# Side-chain swaps at a nanobody interface with a nuclease-domain protein

The target is the Phage-Barnase-EndoU-ColicinE5/D-RelE like nuclease 3 domain-containing protein from the Terrabacteria group.

Target sequence: MDEDNFINVGVFREEFNKILGTDLPIEIIYQSKGLPTHMIKRQHYKCLKYINNISDIINNPDYIGVNPNESGISIEFVKKYNDNVMIGIKLNVEDNYLYVSTMHDITASKISNRLFSGRLKIFSNEIDNTSL

Starting nanobody binder, numbered sequentially along the chain: QVQLVESGGGLVQAGGSLRLSCAASGSTSRIGLYGWYRQAPGKQRELVAVIISGVITGYADSVEGRSTISSDNAKNTVYLQLSSLKPEDTAVYYCNANELPRPGDINTDDYWGQGTQVTVSS

The predicted pose of the binder on its target:
């Protein structure tokens, strides 16, 4: 991995594996400095303004899921801002690191359909100390 | 309100270079995404390059390796340096600015300049 071209954007947590039924490494999630160029190539222009929100999406997602259409482990994090924003995270198996592979908007209809099918699951951080 | 004024366009020979400037004025404190777009006659407007928070950049395939977007925060100005220009780079180039979203933000406005013509002759 070329560390000069990557940014630390968060840490994958074991609670994500438990919800998703995956066994991904509990390691740093990286963002390539090339992610905006990739988004432009894919015409994902709307979400360029959310680039600095990637850490918030990883730490406080509204929904998480596994993308069944990828040949390898690909996971999805969704956060509801004014737009519904999805990031895709993949494992680079050769060098064993996690990275943000894409970022784009997602419609409310798609979120609903993926929740219904079980592809996406509701996520909430447990920070309430009043539970006894 | 934000106003954007482009400059630096003109006629240039193929293989040449130009530096486009976008000067922002007004209430610019919430602007965190600047983009250069272009539109050739009969074509749809396309994104060329972006700069986010003055440091994070991205480029369209058509100009990657031949362009550099940068900013000067003291002057509220964003630059697009184009080199190795080709006739297909002929277009009106527009500056676009977007406010960055904040928690609970219902609206993020964007703003457009008037455009500056770039003509690349063979």
């Amino acid at each position: 991995m070329d560390e000069d071209n990557f940014i630390n954007v968060g840490v994958f947590r074991e609670e994500f594996n438990k919800i998703l039924g995956t066994d991904l490494p509990i390691e740093i999630i990286y963002q390539s400095k090339g992610l905006p160029t990739h988004m432009i190539k894919r015409q994902h222009y709307k979400c360029l303004k959310y680039i600095n929100n990637i850490s918030d999406i990883i730490n406080n997602p509204d929904y998480i899921g596994v993308n069944p259409n990828e040949s390898g482990i690909s996971i999805e994090f969704v956060k509801k801002y004014n737009d519904n924003v999805m990031i895709g995270i993949k494992l680079n198996v050769e060098d064993n690191y996690l990275y943000v592979s894409t970022m784009h908007d997602i419609t409310a209809s798609k979120i609903s359909n993926r929740l219904f099918s079980g592809r996406l699951k509701i996520f909430s951080n447990e920070i309430d100390n009043t539970s006894l | 309100q934000v106003q954007l004024v482009e400059s630096g366009g003109g006629l240039v020979q193929a293989g040449g270079s130009l530096r486009l400037s976008c000067a922002a004025s007004g209430s610019t404190s919430r602007i965190g995404l600047y983009g250069w777009y272009r539109q050739a006659p009969g074509k749809q407007r396309e994104l060329v390059a972006v700069i986010i928070s003055g440091v994070i950049t991205g480029y369209a395939d058509s100009v990657e390796g031949r362009s550099t977007i940068s900013s000067d925060n003291a002057k509220n100005t964003v630059y697009l340096q184009l080199s190795s220009l080709k006739p297909e780079d002929t277009a009106v180039y527009y500056c676009n600015a977007n406010e960055l979203p904040r928690p609970g933000d219902i609206n993020t406005d964007d703003y457009w300049g008037q455009g500056t013509q770039v003509t690349v002759s063979s």

All structures and binding outcomes here are computational estimates, and none has been measured.

## The binding loops CDR2 and CDR3

The first variant combines G58T and L100R. In the binder's CDR2, Gly58 grazes target Pro36, Thr37 and Ile40, while Leu100 in CDR3 rests against target Lys49. The pair is predicted to be severely damaging, so the starting design remains the parent sequence, the one that receives the next swap. No reliable bound arrangement emerges. Threonine may crowd a spot where glycine fits, or arginine may repel the lysine, but the effects cannot be separated.

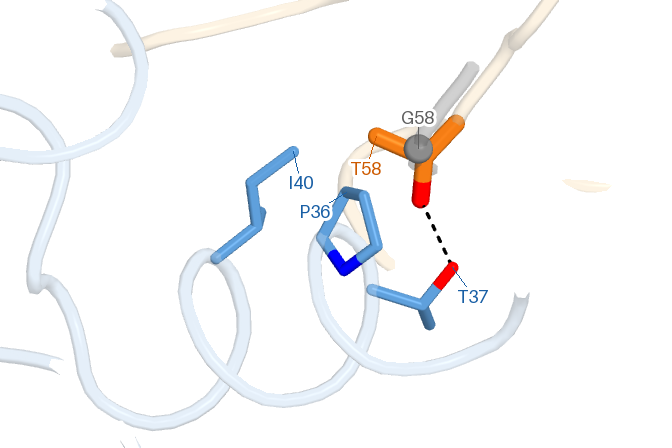
G58T beside target Pro36, Thr37 and Ile40, with the old residue in gray, the new side chain in orange and target residues in blue. Here and below, any dashes link polar atoms that lie close in one sampled model; the description keeps to bonds found in a majority of the models.

N107R replaces a CDR3 asparagine that has no consistent contact with the target. Predicted binding is improved, and the swap joins the parent sequence. Arg107 finds no steady partner in this variant either, but its neighbor Ile106 now lies against target Tyr81 and Asn82. The benefit may therefore be indirect, arising from a change in how the loop sits.

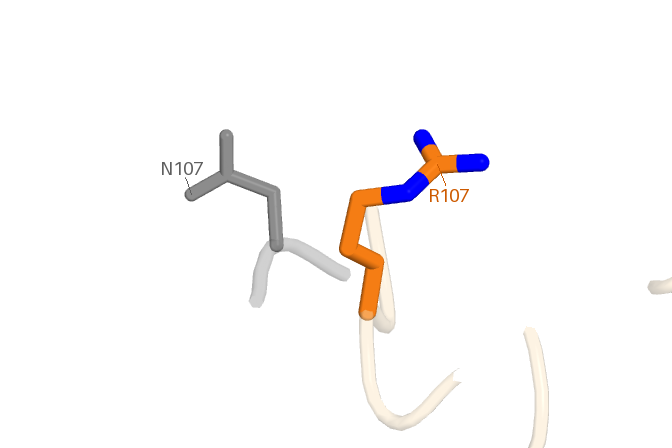
N107R, with no target residue near enough to be drawn.

Nearby, D105E lengthens binder Asp105, which also lacks a regular target partner. This variant ranks lower and is set aside. Glu105 brushes target Tyr81, binder Leu100 gains contact with target Asn52, and the backbone of binder Pro101 forms a hydrogen bond to target Asn53. These additions do not explain the decline, and they show that extra contacts need not make a better design.

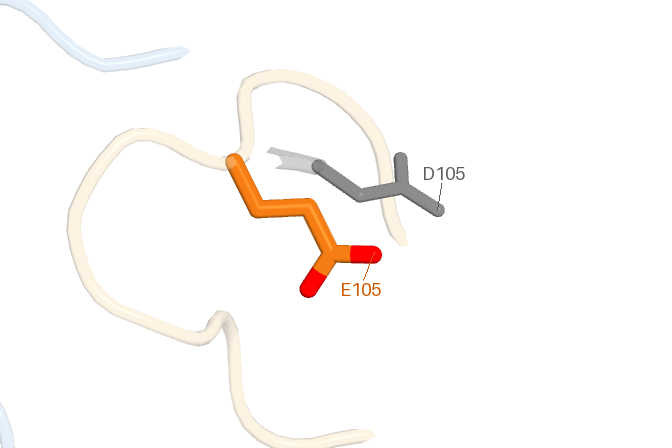
D105E in CDR3, with no target residue in drawing range.

## Around the target's helices

I52R alters the CDR2 isoleucine that sits against target Ile51. Predicted binding is sharply reduced, and Ile52 stays. The variant cannot be placed on the target with confidence. A likely reason is that a compact hydrophobic contact has little room for a long side chain, especially one whose charge is costly to remove from water.

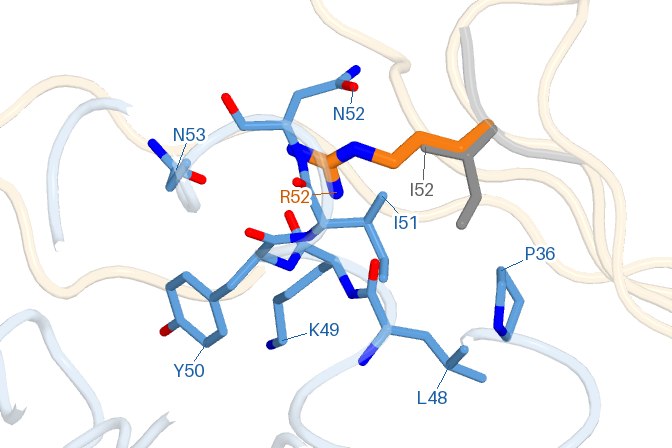
I52R laid onto the parent's pose, near target Pro36 and the stretch from Leu48 to Asn53.

Next door, binder Ser53 forms a hydrogen bond with target Asn52, and S53R puts arginine in its place. The result ranks below the parent sequence, which is kept. Arg53 leans on Asn52 without the hydrogen bond, suggesting that general contact is a poor substitute for what the small hydroxyl side chain provides.

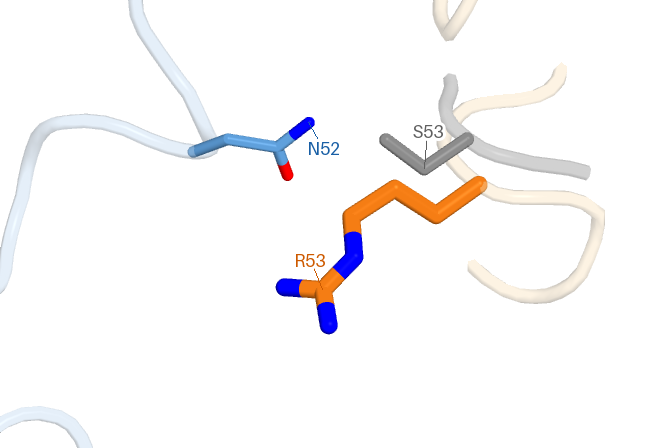
S53R next to target Asn52.

Y59K and P101V are tested together. Binder Tyr59 uses its backbone to hydrogen-bond with target Thr37, and binder Pro101 lies against target Tyr50. The combination is predicted to be highly damaging, and neither swap is retained. There is no dependable complex to inspect. Lysine could in principle make the same backbone bond, but the tyrosine ring may help position CDR2, while valine lacks proline's restraint on the CDR3 backbone. Either change could be responsible.

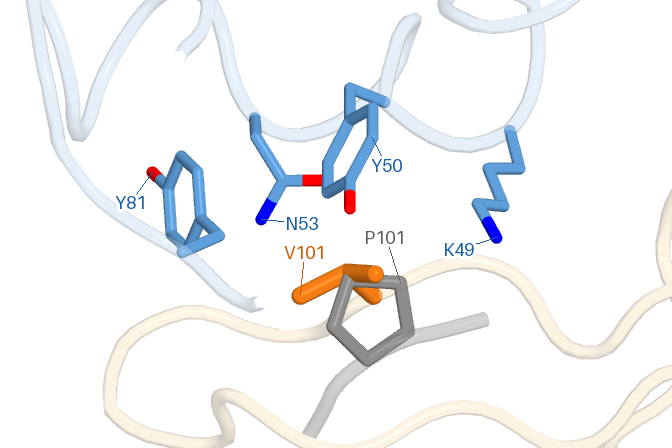
P101V among target Lys49, Tyr50, Asn53 and Tyr81.

V50L adds one carbon to binder Val50, which nestles against target Ile40 and Leu48. The variant ranks far lower, so valine remains. No convincing binding position is found, even though the side chain is still hydrophobic. This suggests a snug site that cannot accommodate leucine's longer reach and different branching.

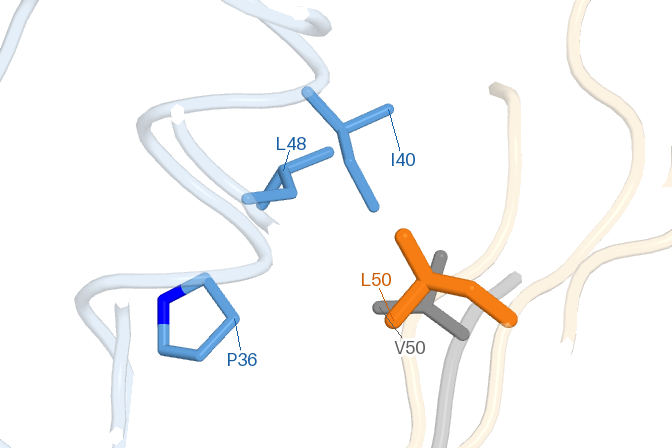
V50L facing target Pro36, Ile40 and Leu48.

S53N returns to the binder serine that hydrogen-bonds with target Asn52, this time substituting an amide. Predicted binding is reduced, and the swap is dropped. Asn53 keeps a hydrogen bond to Asn52, but binder Val50 loses contact with target Leu48, and binder Thr108 loses its hydrogen bond to target Lys49. Making room for a longer side chain may shift the binder. Together with S53R, this points to small size mattering alongside hydrogen bonding.

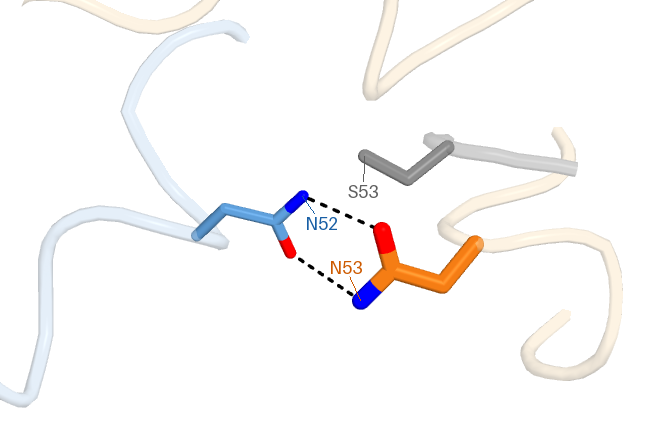
S53N alongside target Asn52.

In CDR3, E99W replaces Glu99, which only skims target Lys49. The swap is predicted to be very damaging and is not carried forward. The bound arrangement becomes too uncertain to assign contacts. Removing a negative charge near the lysine could be costly, as could fitting a bulky indole ring into the loop.

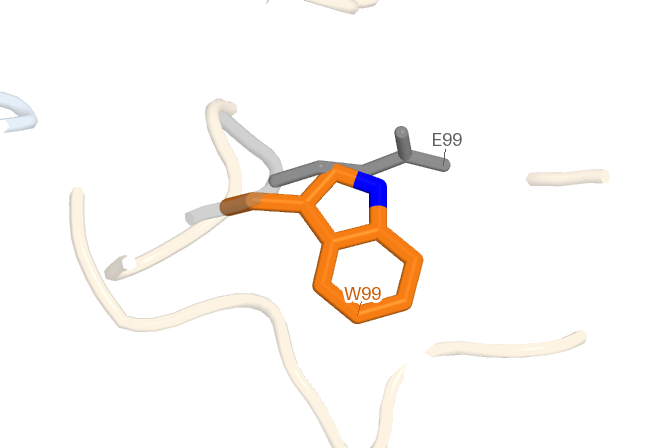
E99W, with no target residue close enough to appear.

I52M offers an uncharged alternative to the binder isoleucine that meets target Ile51. It ranks far below the parent sequence, and Ile52 is again retained. As with arginine, no trustworthy complex is predicted, so charge alone cannot account for both results. Both replacements are longer and more flexible than isoleucine, whose compact, branched shape is probably what suits this surface.

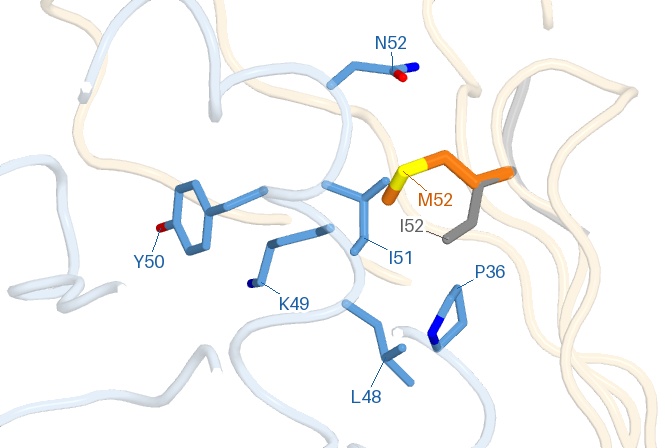
I52M overlaid on the parent's pose, with target Pro36 and Leu48 through Asn52.

P101E changes only the binder proline that rests on target Tyr50. Predicted binding is greatly reduced, leaving the parent sequence as it was. The variant has no well-defined placement on the target. Proline rings often sit favorably against aromatic side chains and also stiffen loops, and glutamate is poorly suited to either role. Losing proline may likewise have hurt the earlier variant containing P101V.

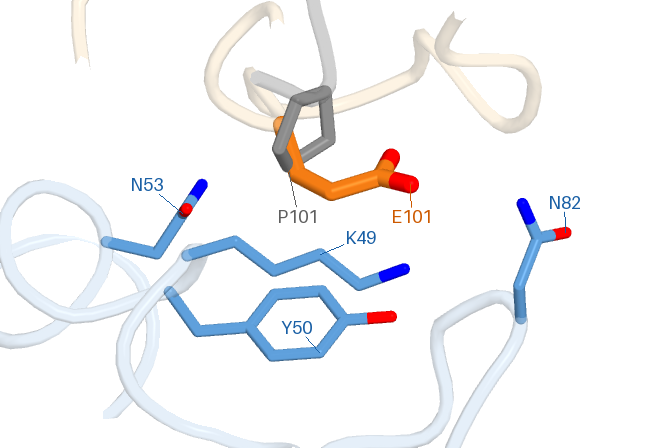
P101E near target Lys49, Tyr50, Asn53 and Asn82.

## CDR3 beside target Tyr81 and Asn82

I106T introduces a hydroxyl where binder Ile106 contacts target Tyr81 and Asn82. The swap is predicted to be advantageous and joins N107R in the parent sequence. Thr106 hydrogen-bonds to Asn82 through its backbone as well as its side chain. Threonine keeps isoleucine's branching near the backbone, and its polarity plausibly makes it a better match for this target loop.

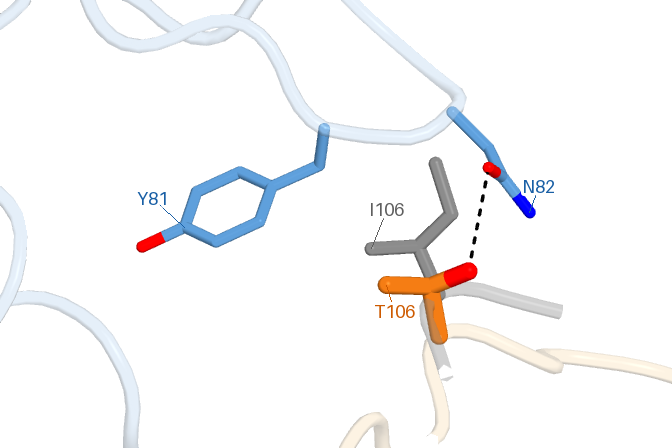
I106T beside target Tyr81 and Asn82.

D105E is now tried with Thr106 as its neighbor, while binder Asp105 still has no steady target contact. The variant ranks much lower and is discarded. Glu105 again just reaches target Tyr81, but Thr106 loses its hydrogen bonding to target Asn82, and binder Thr108 no longer presses against target Lys49. The longer side chain may reposition the loop in both backgrounds, at a greater cost here because hydrogen bonds depend on precise geometry.

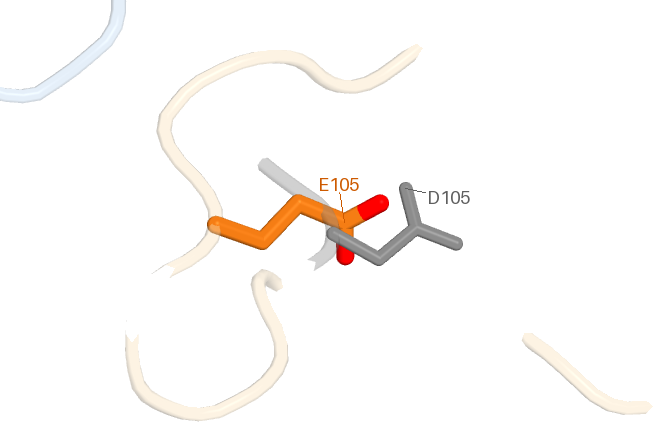
D105E in the Thr106 background, with no target residue near enough to show.

## The surfaces near target Thr37 and Lys49

G58D places an acidic side chain on binder Gly58, which lightly touches target Pro36, Thr37 and Ile40. This is predicted to be strongly damaging, and glycine is kept. No credible bound structure results. The binder probably approaches the helix too closely here to fit a side chain, particularly a charged one. Crowding would also fit the earlier G58T variant, although that one carried a second swap.

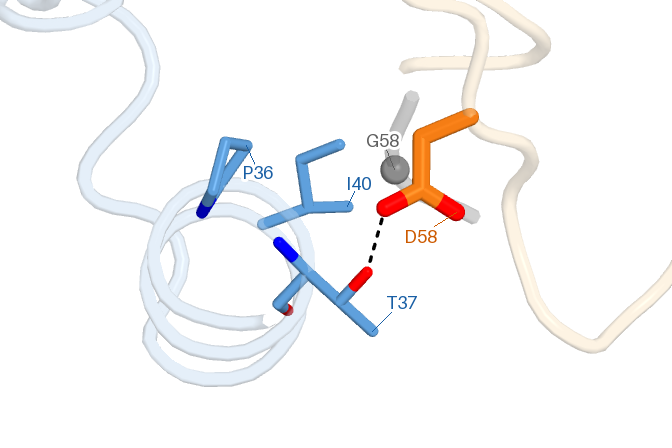
G58D next to target Pro36, Thr37 and Ile40.

The next variant pairs I31V in CDR1 with N98D in CDR3. Binder Ile31 has no lasting target contact, and Asn98 makes only glancing contact with target Lys49. Predicted binding is improved, and both swaps enter the parent sequence.

Val31 remains without a partner, and Asp98 still only grazes Lys49. Elsewhere, binder Pro101 gains contact with that lysine, while binder Thr106 settles against target Tyr81 and trades its earlier hydrogen bonding for a bond to the backbone of target Asn82. Attraction between aspartate and lysine is a plausible contribution, but neither swap is tested alone, so the credit belongs to the pair.

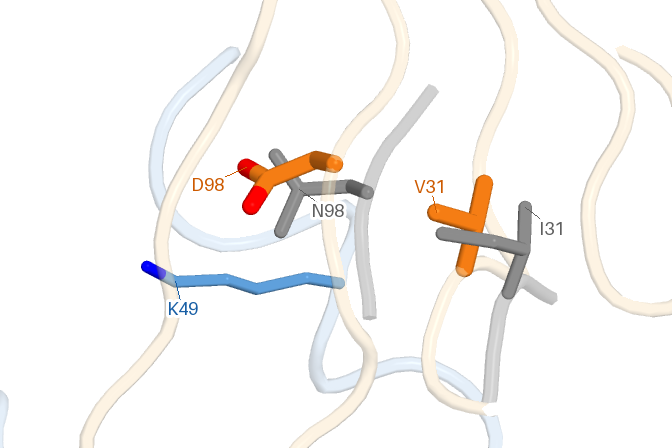
N98D and I31V, shown with target Lys49.

T108Q replaces the binder threonine that both hydrogen-bonds to target Lys49 and lies against it. The variant ranks lower, so Thr108 stays. Gln108 makes only faint contact with target Lys49, Tyr50 and Asn82. Binder Leu100 also comes away from Lys49, and Thr106 loses its hold on target Tyr81 and the Asn82 backbone. Glutamine can form hydrogen bonds, but its polar group probably sits too far out to preserve this loop arrangement.

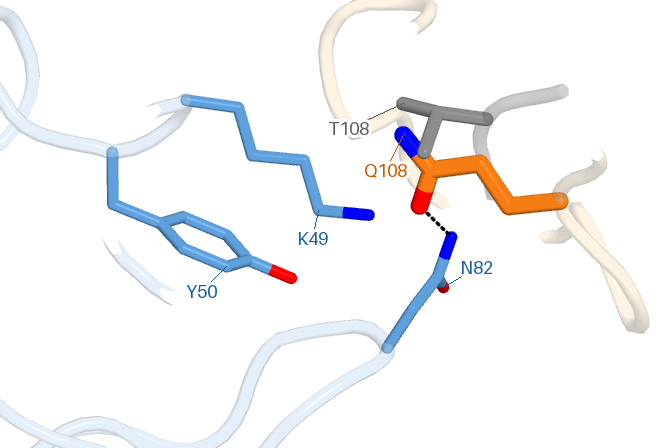
T108Q among target Lys49, Tyr50 and Asn82.

D110E extends binder Asp110, a CDR3 residue with no consistent target contact. It is predicted to be advantageous and is carried forward. Glu110 has no steady partner either, but Asp61 in the binder's framework gains a salt bridge to target Lys41. That pairing could contribute, although the contacts do not reveal how a swap in CDR3 brings it about.

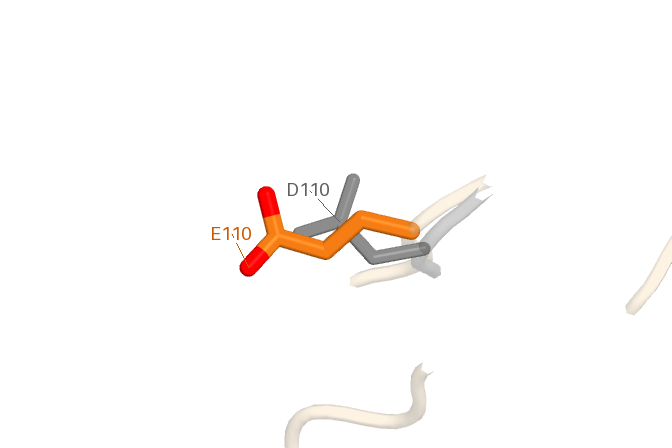
D110E, with no target residue within drawing distance.

## The interface as a whole

The best design carries I31V, N98D, I106T, N107R and D110E. It ranks far higher than the starting nanobody, and its interface is predicted with confidence.

Final sequence: QVQLVESGGGLVQAGGSLRLSCAASGSTSRVGLYGWYRQAPGKQRELVAVIISGVITGYADSVEGRSTISSDNAKNTVYLQLSSLKPEDTAVYYCNADELPRPGDTRTDEYWGQGTQVTVSS

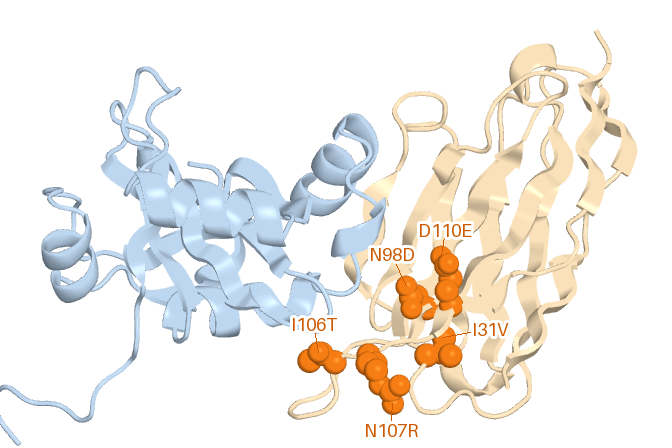
The final complex, with the target in pale blue, the binder in pale orange and side chains that differ from the start as orange spheres.

Against the target's helices, the predictions favor closely fitted hydrophobic side chains. Binder Val50 meets target Ile40 and Leu48, and binder Ile52 meets target Leu48 and Ile51. Even hydrophobic replacements rank far lower at these positions. Beside them, small residues are preferred: serine at binder position 53 to hydrogen-bond with target Asn52, and glycine at binder position 58.

Other binder residues extend this surface, though none is varied alone. Leu33 contacts target Leu48 and Lys49, Tyr37 and Leu47 contact target Tyr45, and Leu47 also reaches target Ile40. The backbones of Leu47 and Tyr59 hydrogen-bond to target Tyr45 and Thr37, respectively, and Asp61 pairs with target Lys41.

In CDR3, the predictions favor surrounding target Lys49 with partners for both its charged tip and its hydrocarbon stem. In the final model, binder Asp98 forms a salt bridge with it, Thr108 supplies a hydrogen bond and close contact, and Leu100 and Pro101 lie alongside, with the proline also meeting target Tyr50. At target Tyr81 and Asn82, the favored binder residues are a small polar threonine at 106 and an arginine at 107, which now rests against Asn82.

The predictions argue against longer side chains at binder positions 50, 52, 53, 105 and 108, against replacing Gly58 or Pro101, and against tryptophan in place of Glu99. They favor preserving the compact CDR2 fit while adjusting the polar and charged residues of CDR3.